Mutating a minibinder against a bacterial four helix bundle protein

Target sequence: MQTQNNKKKDIKQRTFEFSLKIIQFISKLPSQKIYWSLGDQLLRSGTGIGANIIEGQGSSSKKEFINFIRIAFKSAKETEYWLKLFKESKLTTNSELDILVQESIEITKILNSSILTLKANNK

Starting binder sequence: SLREARREAAAAYEELRAGMAASQNDNEIDRELGRMLASLTKSDLEKTENMPDDNKKYEAIFRILLGMIRMYLRFFLQ

In silico complex, binder last:
């Protein structure tokens, strides 16, 4: 079966690839100030997800690690908001936008589940 | 500046490539970062220097890439 190799990618790899897609999306935005005002926010929040996950790999305690994941989750929720704003405002017709919105939702779900699991094991 | 951010990102990427090669690490992340840098460099950024909002956008992009590259340098060299 051609789908047997569709194991869920490591969240580190998944958020890294998401960051690159965000950068590509931002690079294609028109030059006007309105696009950059919103794009700057999306660029920072979207690439911040993976940044916090990687920084968490250097944690010296479970509490510190959970905090990095919590920050990444917050960034993922913010990213979801900006992407939906671009989509619903029709400021752009970039074909990747629906893919980015869906991926942000899935990343958010994964991070939320990770937090719940980590907190349950850390009673 | 944009020129500075681009230069710094490219230099950091070369360090990442050298470190990955020395450790014989065939991680896809460094190849993807390389493709992104090449793509952005080919976008004719000379026109961008005369467009202030584009200049800010691309400078921000290169500074984000620099930070990502430096973070992955630390991650892979541990």

All structures and effects on binding described here come from computer modelling, not from measurement.

1. Problem: The starting binder is the working design. Its loop residue D54 hydrogen-bonds to target S31, while on helix 3, I61 packs against target I23 and S27, and Y72 against target F16. What does D54->T/I61->D/Y72->V do? Solution: A large loss is predicted, and the model finds no reliable bound arrangement. A charge beside nonpolar target I23 is a likely cause, though all three mutations alter contacts.

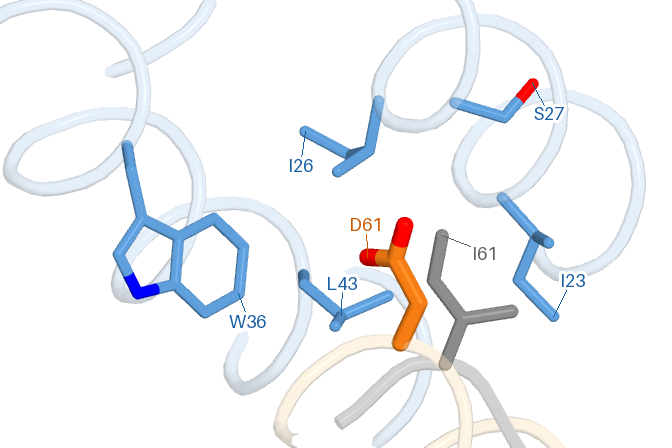
I61->D laid onto the earlier pose near target I23, I26 and S27, with the old side chain gray, the new one orange and target residues blue. The close-ups each come from a single predicted structure, whose polar contacts are dashed; a bond that most other predictions lack is treated as absent in the text.

2. Problem: Binder E32, on helix 2, lies near the like charge of target E17. D53 grazes target S31 to K33, and R74 has no steady partner. How does E32->L/D53->E/R74->E fare? Solution: The modelled interface deteriorates sharply. L32 packs on target E17 and L20, and E53 on target S31 and K33, but binder Y58 loses target S27. Relieving the apparent repulsion is not enough, for reasons the contacts leave unclear.

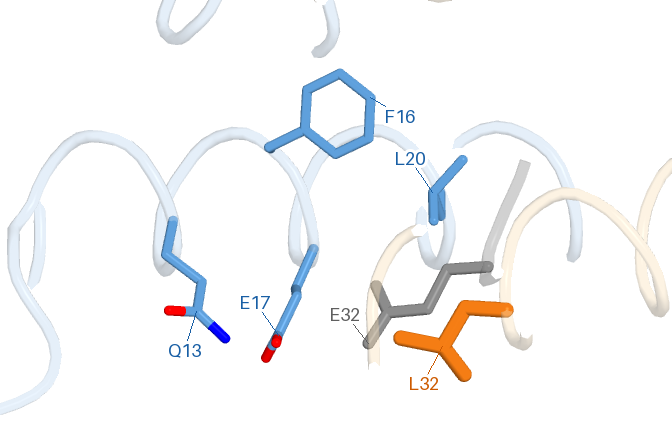
E32->L with target Q13, F16, E17 and L20.

3. Problem: On helix 3, K57 packs on target I26 and W36 and hydrogen-bonds to the backbone of S27 and L29. K56 brushes target W36, and F62 has no stable contact. What follows from K56->R/K57->R/F62->L? Solution: This mutant is predicted to boost binding and becomes the working design. R57 bonds to the target backbone at I26, L29 and P30, while binder N27 and D30 gain hydrogen bonds to target Q13. Arginine's multiple donors may suit that backbone, but no single mutation can be credited.

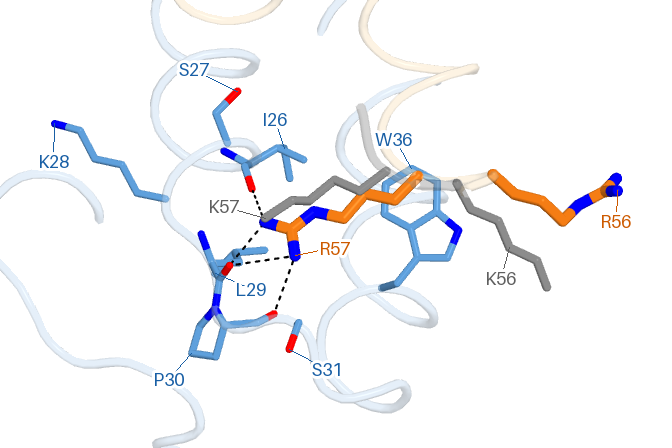
K57->R and K56->R with target I26, L29, P30 and W36.

4. Problem: Binder D30 hydrogen-bonds to target Q13 and Y58 to the backbone of target S27, while A60 rests on target W36. What is expected of D30->V/Y58->W/A60->H? Solution: It is predicted to be very harmful. V30 loses its partner, W58 only packs on target S27, and H60 bonds to target D40 instead of packing on W36. The larger rings may fit poorly.

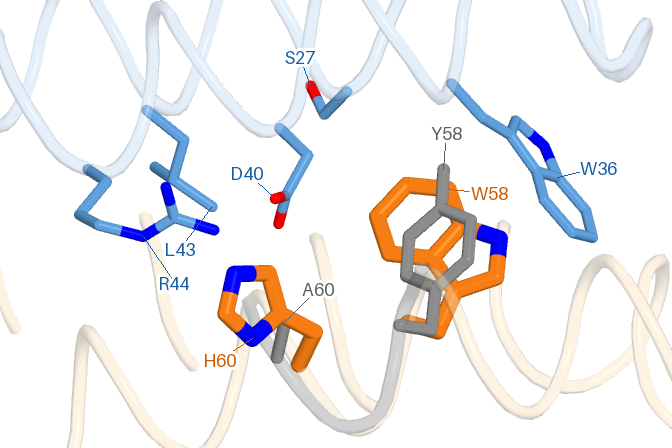
A60->H and Y58->W with target S27, W36 and D40.

5. Problem: On helix 2, M36 touches target L20, and L40 touches target I23 and Q24. On helix 3, M71 meets target A51 and I54. How does M36->F/L40->S/M71->F compare? Solution: The predicted loss is large. The binder shifts, and none of the new residues holds a steady contact. Rigid rings and a small polar serine probably cannot reproduce the aliphatic packing.

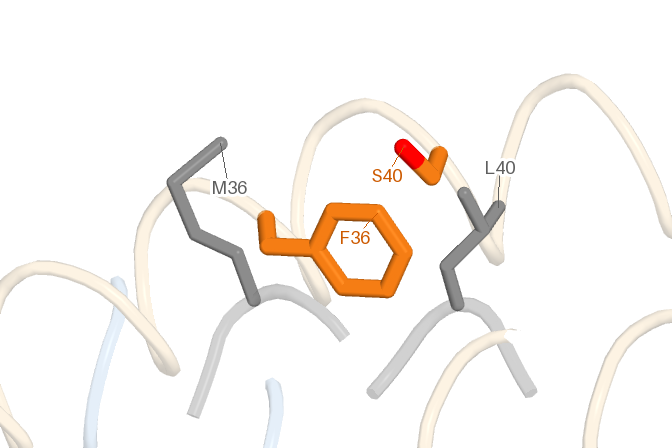
L40->S and M36->F, with the old binder laid onto the new pose and no target residue close enough to draw.

6. Problem: Binder N27 and D30 both hydrogen-bond to target Q13, and I61 now packs on target I26. What happens with N27->D/D30->E/I61->D? Solution: Predicted binding diminishes greatly, with no dependable placement on the target. I61->D is shared with mutant 1, strengthening the suspicion that this nonpolar site resists a charge.

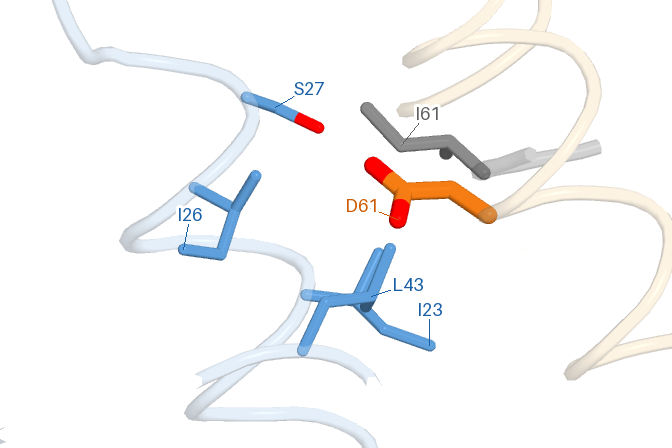
I61->D laid onto the earlier pose near target I23, I26 and S27.

7. Problem: Along helix 3, Y58 bonds to the backbone of target S27, I61 meets target I26, and Y72 meets target F16. What does Y58->F/I61->M/Y72->L bring? Solution: The modelled interface deteriorates severely, leaving no trustworthy complex. All three replacements are hydrophobic, so shape may matter too: position 61 loses its beta branch and position 72 its ring.

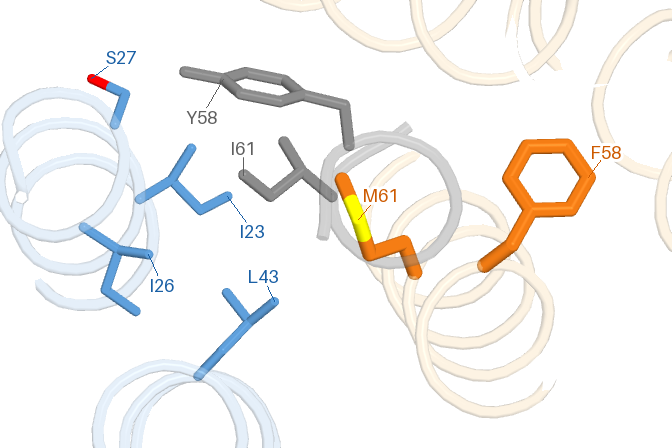
I61->M and Y58->F with target I23, I26 and S27.

8. Problem: Binder I29 packs on target K9 and Q13, L33 on target Q13, F16 and E17, and A60 on target W36. How does I29->V/L33->I/A60->T fare? Solution: It is predicted to be harmless but no better, so it is not kept. The new residues retain these partners except E17, suggesting that modest changes of shape fit here.

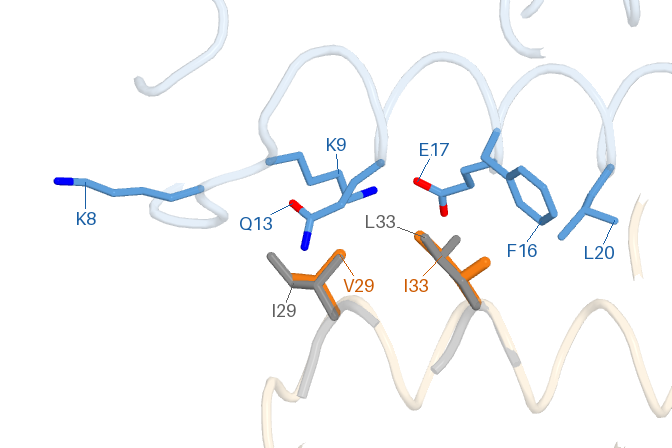
L33->I and I29->V with target K9, Q13, F16 and E17.

9. Problem: Binder I29 touches target K9 and Q13, and R57 bonds to the target backbone at I26, L29 and P30. F75 packs on target I54 and Q57, its backbone bonding to K12. What about I29->M/R57->H/F75->L? Solution: A large loss is predicted. M29 keeps its partners, but H57 trades the backbone bonds for one to target D40, and L75 retains only target I54. Histidine probably lacks the reach, and leucine covers less surface.

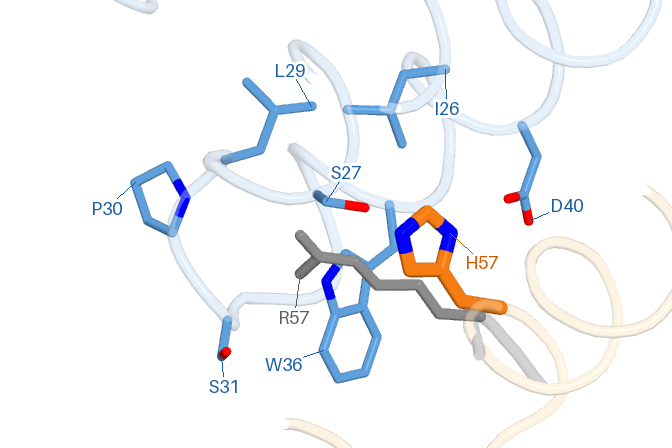
R57->H with target I26, L29, P30, W36 and D40.

10. Problem: Binder D44, on helix 2, skims target I23 and S27. Y58 bonds to the backbone of target S27, and E59 has no steady partner. What results from D44->I/Y58->F/E59->D? Solution: The modelled interface improves, and this becomes the working design. F58 packs on target S27 while I44 only grazes it. Binder I61 gains target I23 and S27, and R57 gains target I26. Shedding a charge and a hydroxyl may let this patch settle closer.

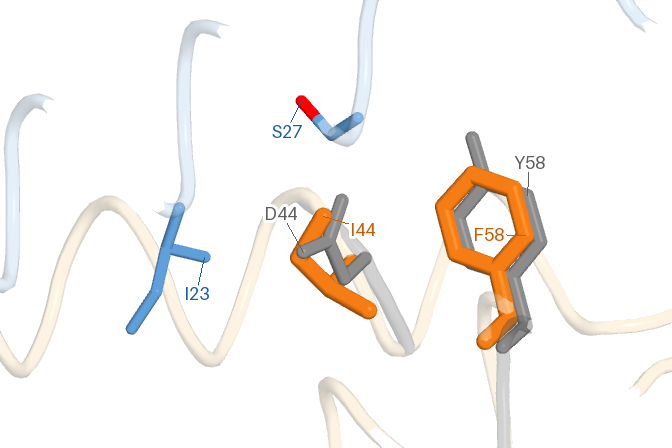
Y58->F and D44->I with target I23 and S27.

11. Problem: Binder E28 brushes target N5 and N6, I44 brushes target S27, and A60 packs on target W36. What does E28->D/I44->V/A60->V change? Solution: Predicted binding stays about level, and the working design stands. V60 still meets target W36, D28 grazes target N6, and V44 loses touch. Positions 28 and 44 appear peripheral.

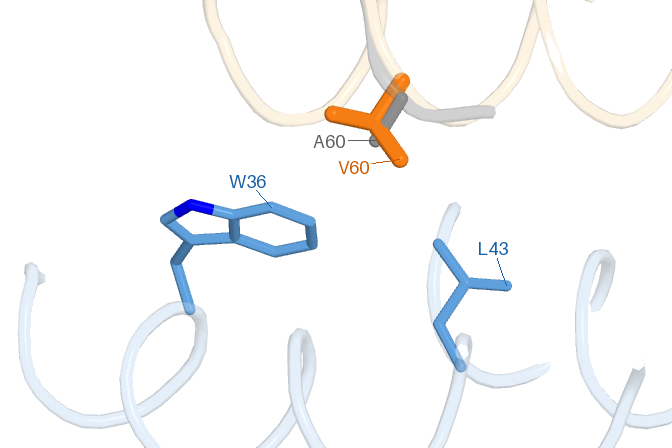
A60->V with target W36 and L43.

12. Problem: On helix 2, I29 packs on target N6, K9 and Q13, D30 bonds to target Q13, and L40 packs on target L20, I23 and Q24. How does I29->T/D30->N/L40->H compare? Solution: The model predicts neither gain nor loss, and the mutant is set aside. N30 keeps the hydrogen bond, which apparently needs no charge. T29 gives up target N6 and H40 target I23, and binder N27 releases target Q13, all at little apparent net cost.

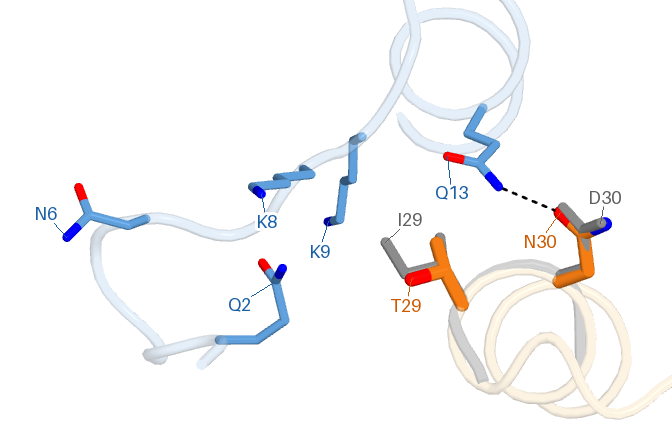
I29->T and D30->N with target N6, K9 and Q13.

13. Problem: Binder I29 meets target N6, K9 and Q13, L33 meets target Q13, F16 and E17, and M36 meets target L20. What follows from I29->Q/L33->W/M36->V? Solution: It is predicted to be strongly harmful. Q29 keeps only target Q13, W33 trades target E17 for K12, and V36 stays on target L20. Binder K47 loses its bond to the backbone of target S27, so bulky tryptophan may be displacing helix 2.

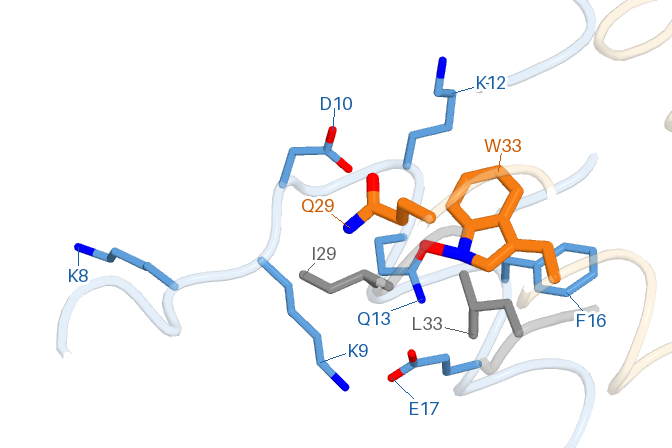
L33->W and I29->Q with target K9, K12, Q13 and F16.

14. Problem: Binder L40 packs on target L20, I23 and Q24, M68 on target F16, S19 and L20, and F76 on target K12, Q13, F16 and I54. What is expected of L40->V/M68->L/F76->I? Solution: Predicted binding is essentially unchanged, and the mutant is not adopted. V40 keeps only target Q24, and L68 and I76 only target F16. Keeping F16 covered may matter more than the surrounding contacts.

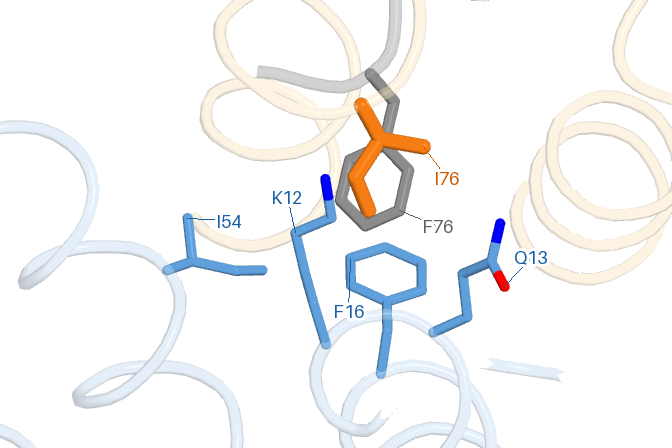
F76->I with target K12, Q13, F16 and I54.

15. Problem: On helix 3, F58 packs on target S27, L65 on target I23, and Y72 on target F16. How does F58->Y/L65->M/Y72->E fare? Solution: The modelled interface deteriorates greatly. All three keep their partners and Y58 regains its backbone bond, yet binder N27 and D30 release target Q13. A carboxylate against the ring of target F16 is the likeliest problem.

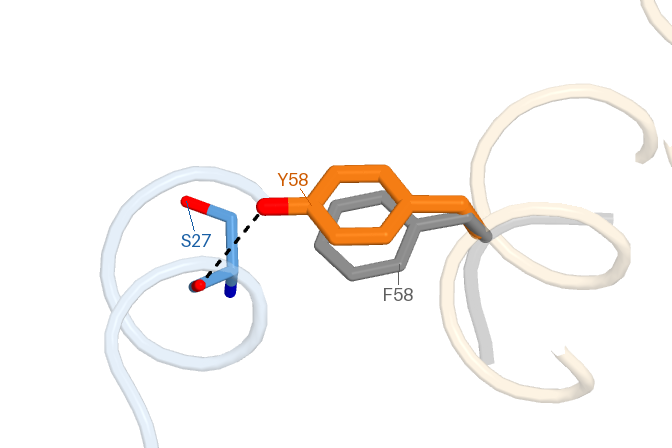
F58->Y with target S27.

16. Problem: Binder L37, on helix 2, packs on target F16 and L20, R56 on target W36, and L65 on target I23. What does L37->E/R56->F/L65->F do? Solution: The predicted loss is severe. E37 and F65 keep the same neighbours, while F56 only skims target W36. Burying a charge against target F16 and L20 is probably costly, and F65 may crowd target I23.

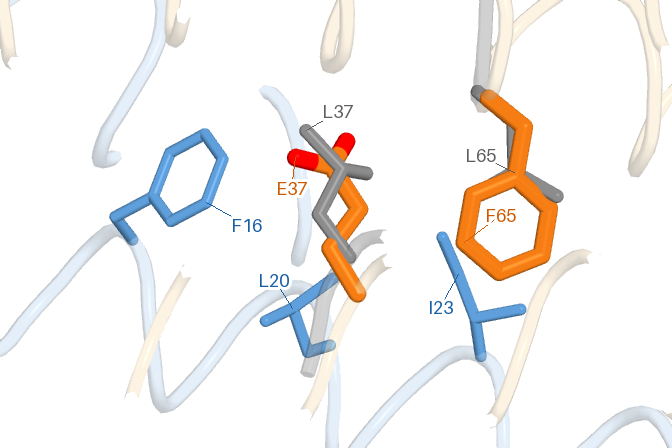
L37->E and L65->F with target F16, L20 and I23.

17. Problem: Binder L33 and L37 both cover target F16, also touching E17 and L20 respectively, and F58 rests on target S27. What happens with L33->Q/L37->H/F58->Y? Solution: It is predicted to diminish binding drastically, and no credible docked structure emerges. Tyrosine at 58 is accommodated in earlier working designs, so suspicion falls on the two polar replacements over target F16.

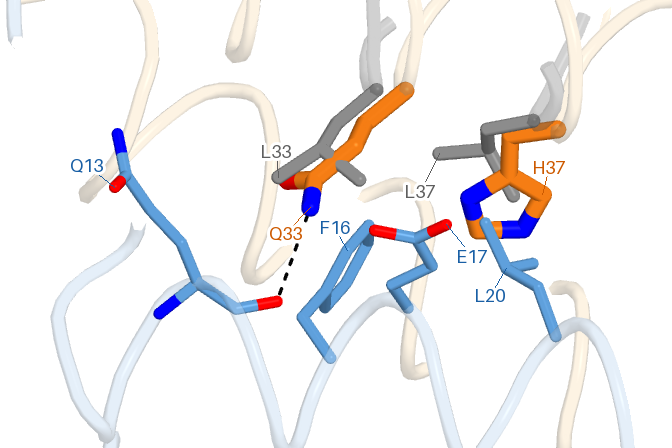
L33->Q and L37->H with target Q13, F16, E17 and L20.

18. Problem: Binder E28 grazes target N5 and N6, I61 packs on target I23 and S27, and Y72 on target F16. How does E28->N/I61->E/Y72->L compare? Solution: There is a clear predicted loss. N28 loses touch, E61 keeps only target S27, and L72 stays on target F16, while binder F75 releases target K12 and Q57. Again, losing isoleucine at 61, the ring at 72, or both may be responsible.

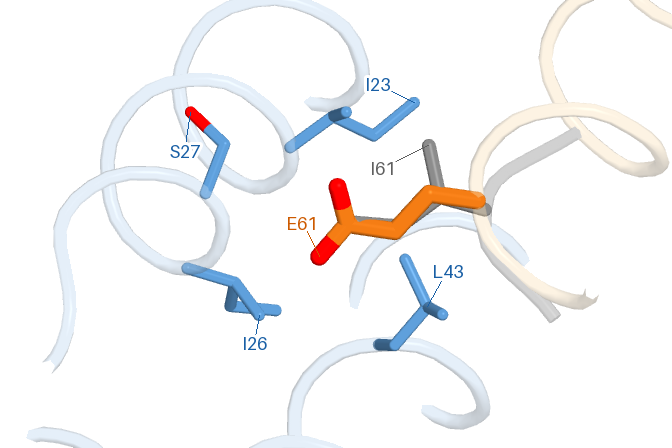
I61->E with target I23, I26 and S27.

19. Problem: Binder N25, in a loop, has no steady partner. R56 packs on target W36, and R57 bonds to the target backbone at I26, L29 and P30. What comes of N25->I/R56->K/R57->K? Solution: The change is predicted to be harmless, without a gain, and is not kept. I25 finds no steady partner, K56 brushes target W36, and K57 keeps the bonds to target I26 and L29. Lysine seems to suffice here, which cautions against crediting the arginines alone for mutant 3.

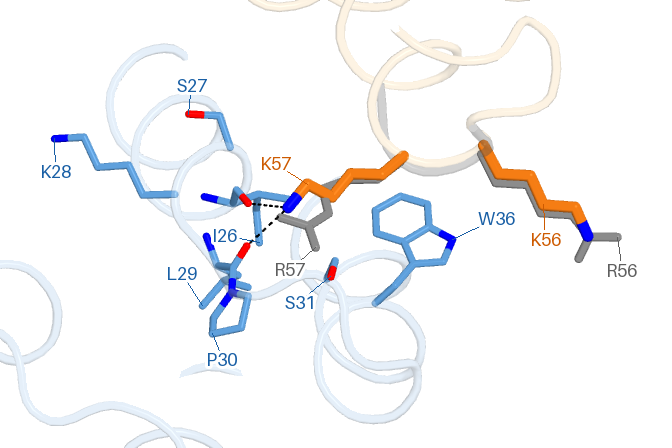
R57->K and R56->K with target I26, L29, P30 and W36.

The best design overall is mutant 10, carrying D44->I/K56->R/K57->R/Y58->F/E59->D/F62->L. Its predicted binding is far better than the starting binder's, and its interface is modelled with confidence.

Final binder sequence: SLREARREAAAAYEELRAGMAASQNDNEIDRELGRMLASLTKSILEKTENMPDDNRRFDAILRILLGMIRMYLRFFLQ

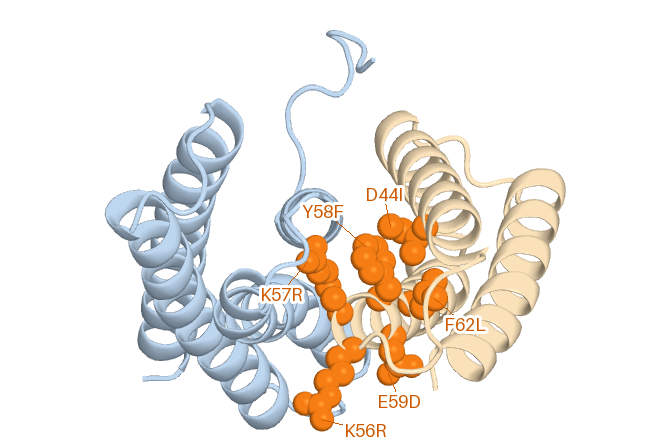
The final complex, with the target pale blue, the binder pale orange and side chains that differ from the start as orange spheres.

What does this target want? Because mutations come in groups, each preference is an inference. The predictions favor hydrophobic cover for target F16, L20 and I23, supplied by binder L33, L37, I61, L65, M68, Y72 and F76, with M71 and F75 against target I54. Every mutant replacing I61 or Y72 fares worse, so isoleucine and tyrosine are the safest choices there.

They also favor a long positive side chain at binder position 57, arginine or lysine, to reach the target backbone at I26 and L29. Phenylalanine suits position 58 beside target S27, a small residue (A, T or V) suits 60 against target W36, and aspartate or asparagine at 30 can bond to target Q13. Positions 29, 40, 44, 68 and 76 allow some variation.

The predictions argue against acids at binder positions 37, 61 and 72, polar replacements at 33 and 37, histidine at 57, and large rings at 33, 36, 60, 65 and 71.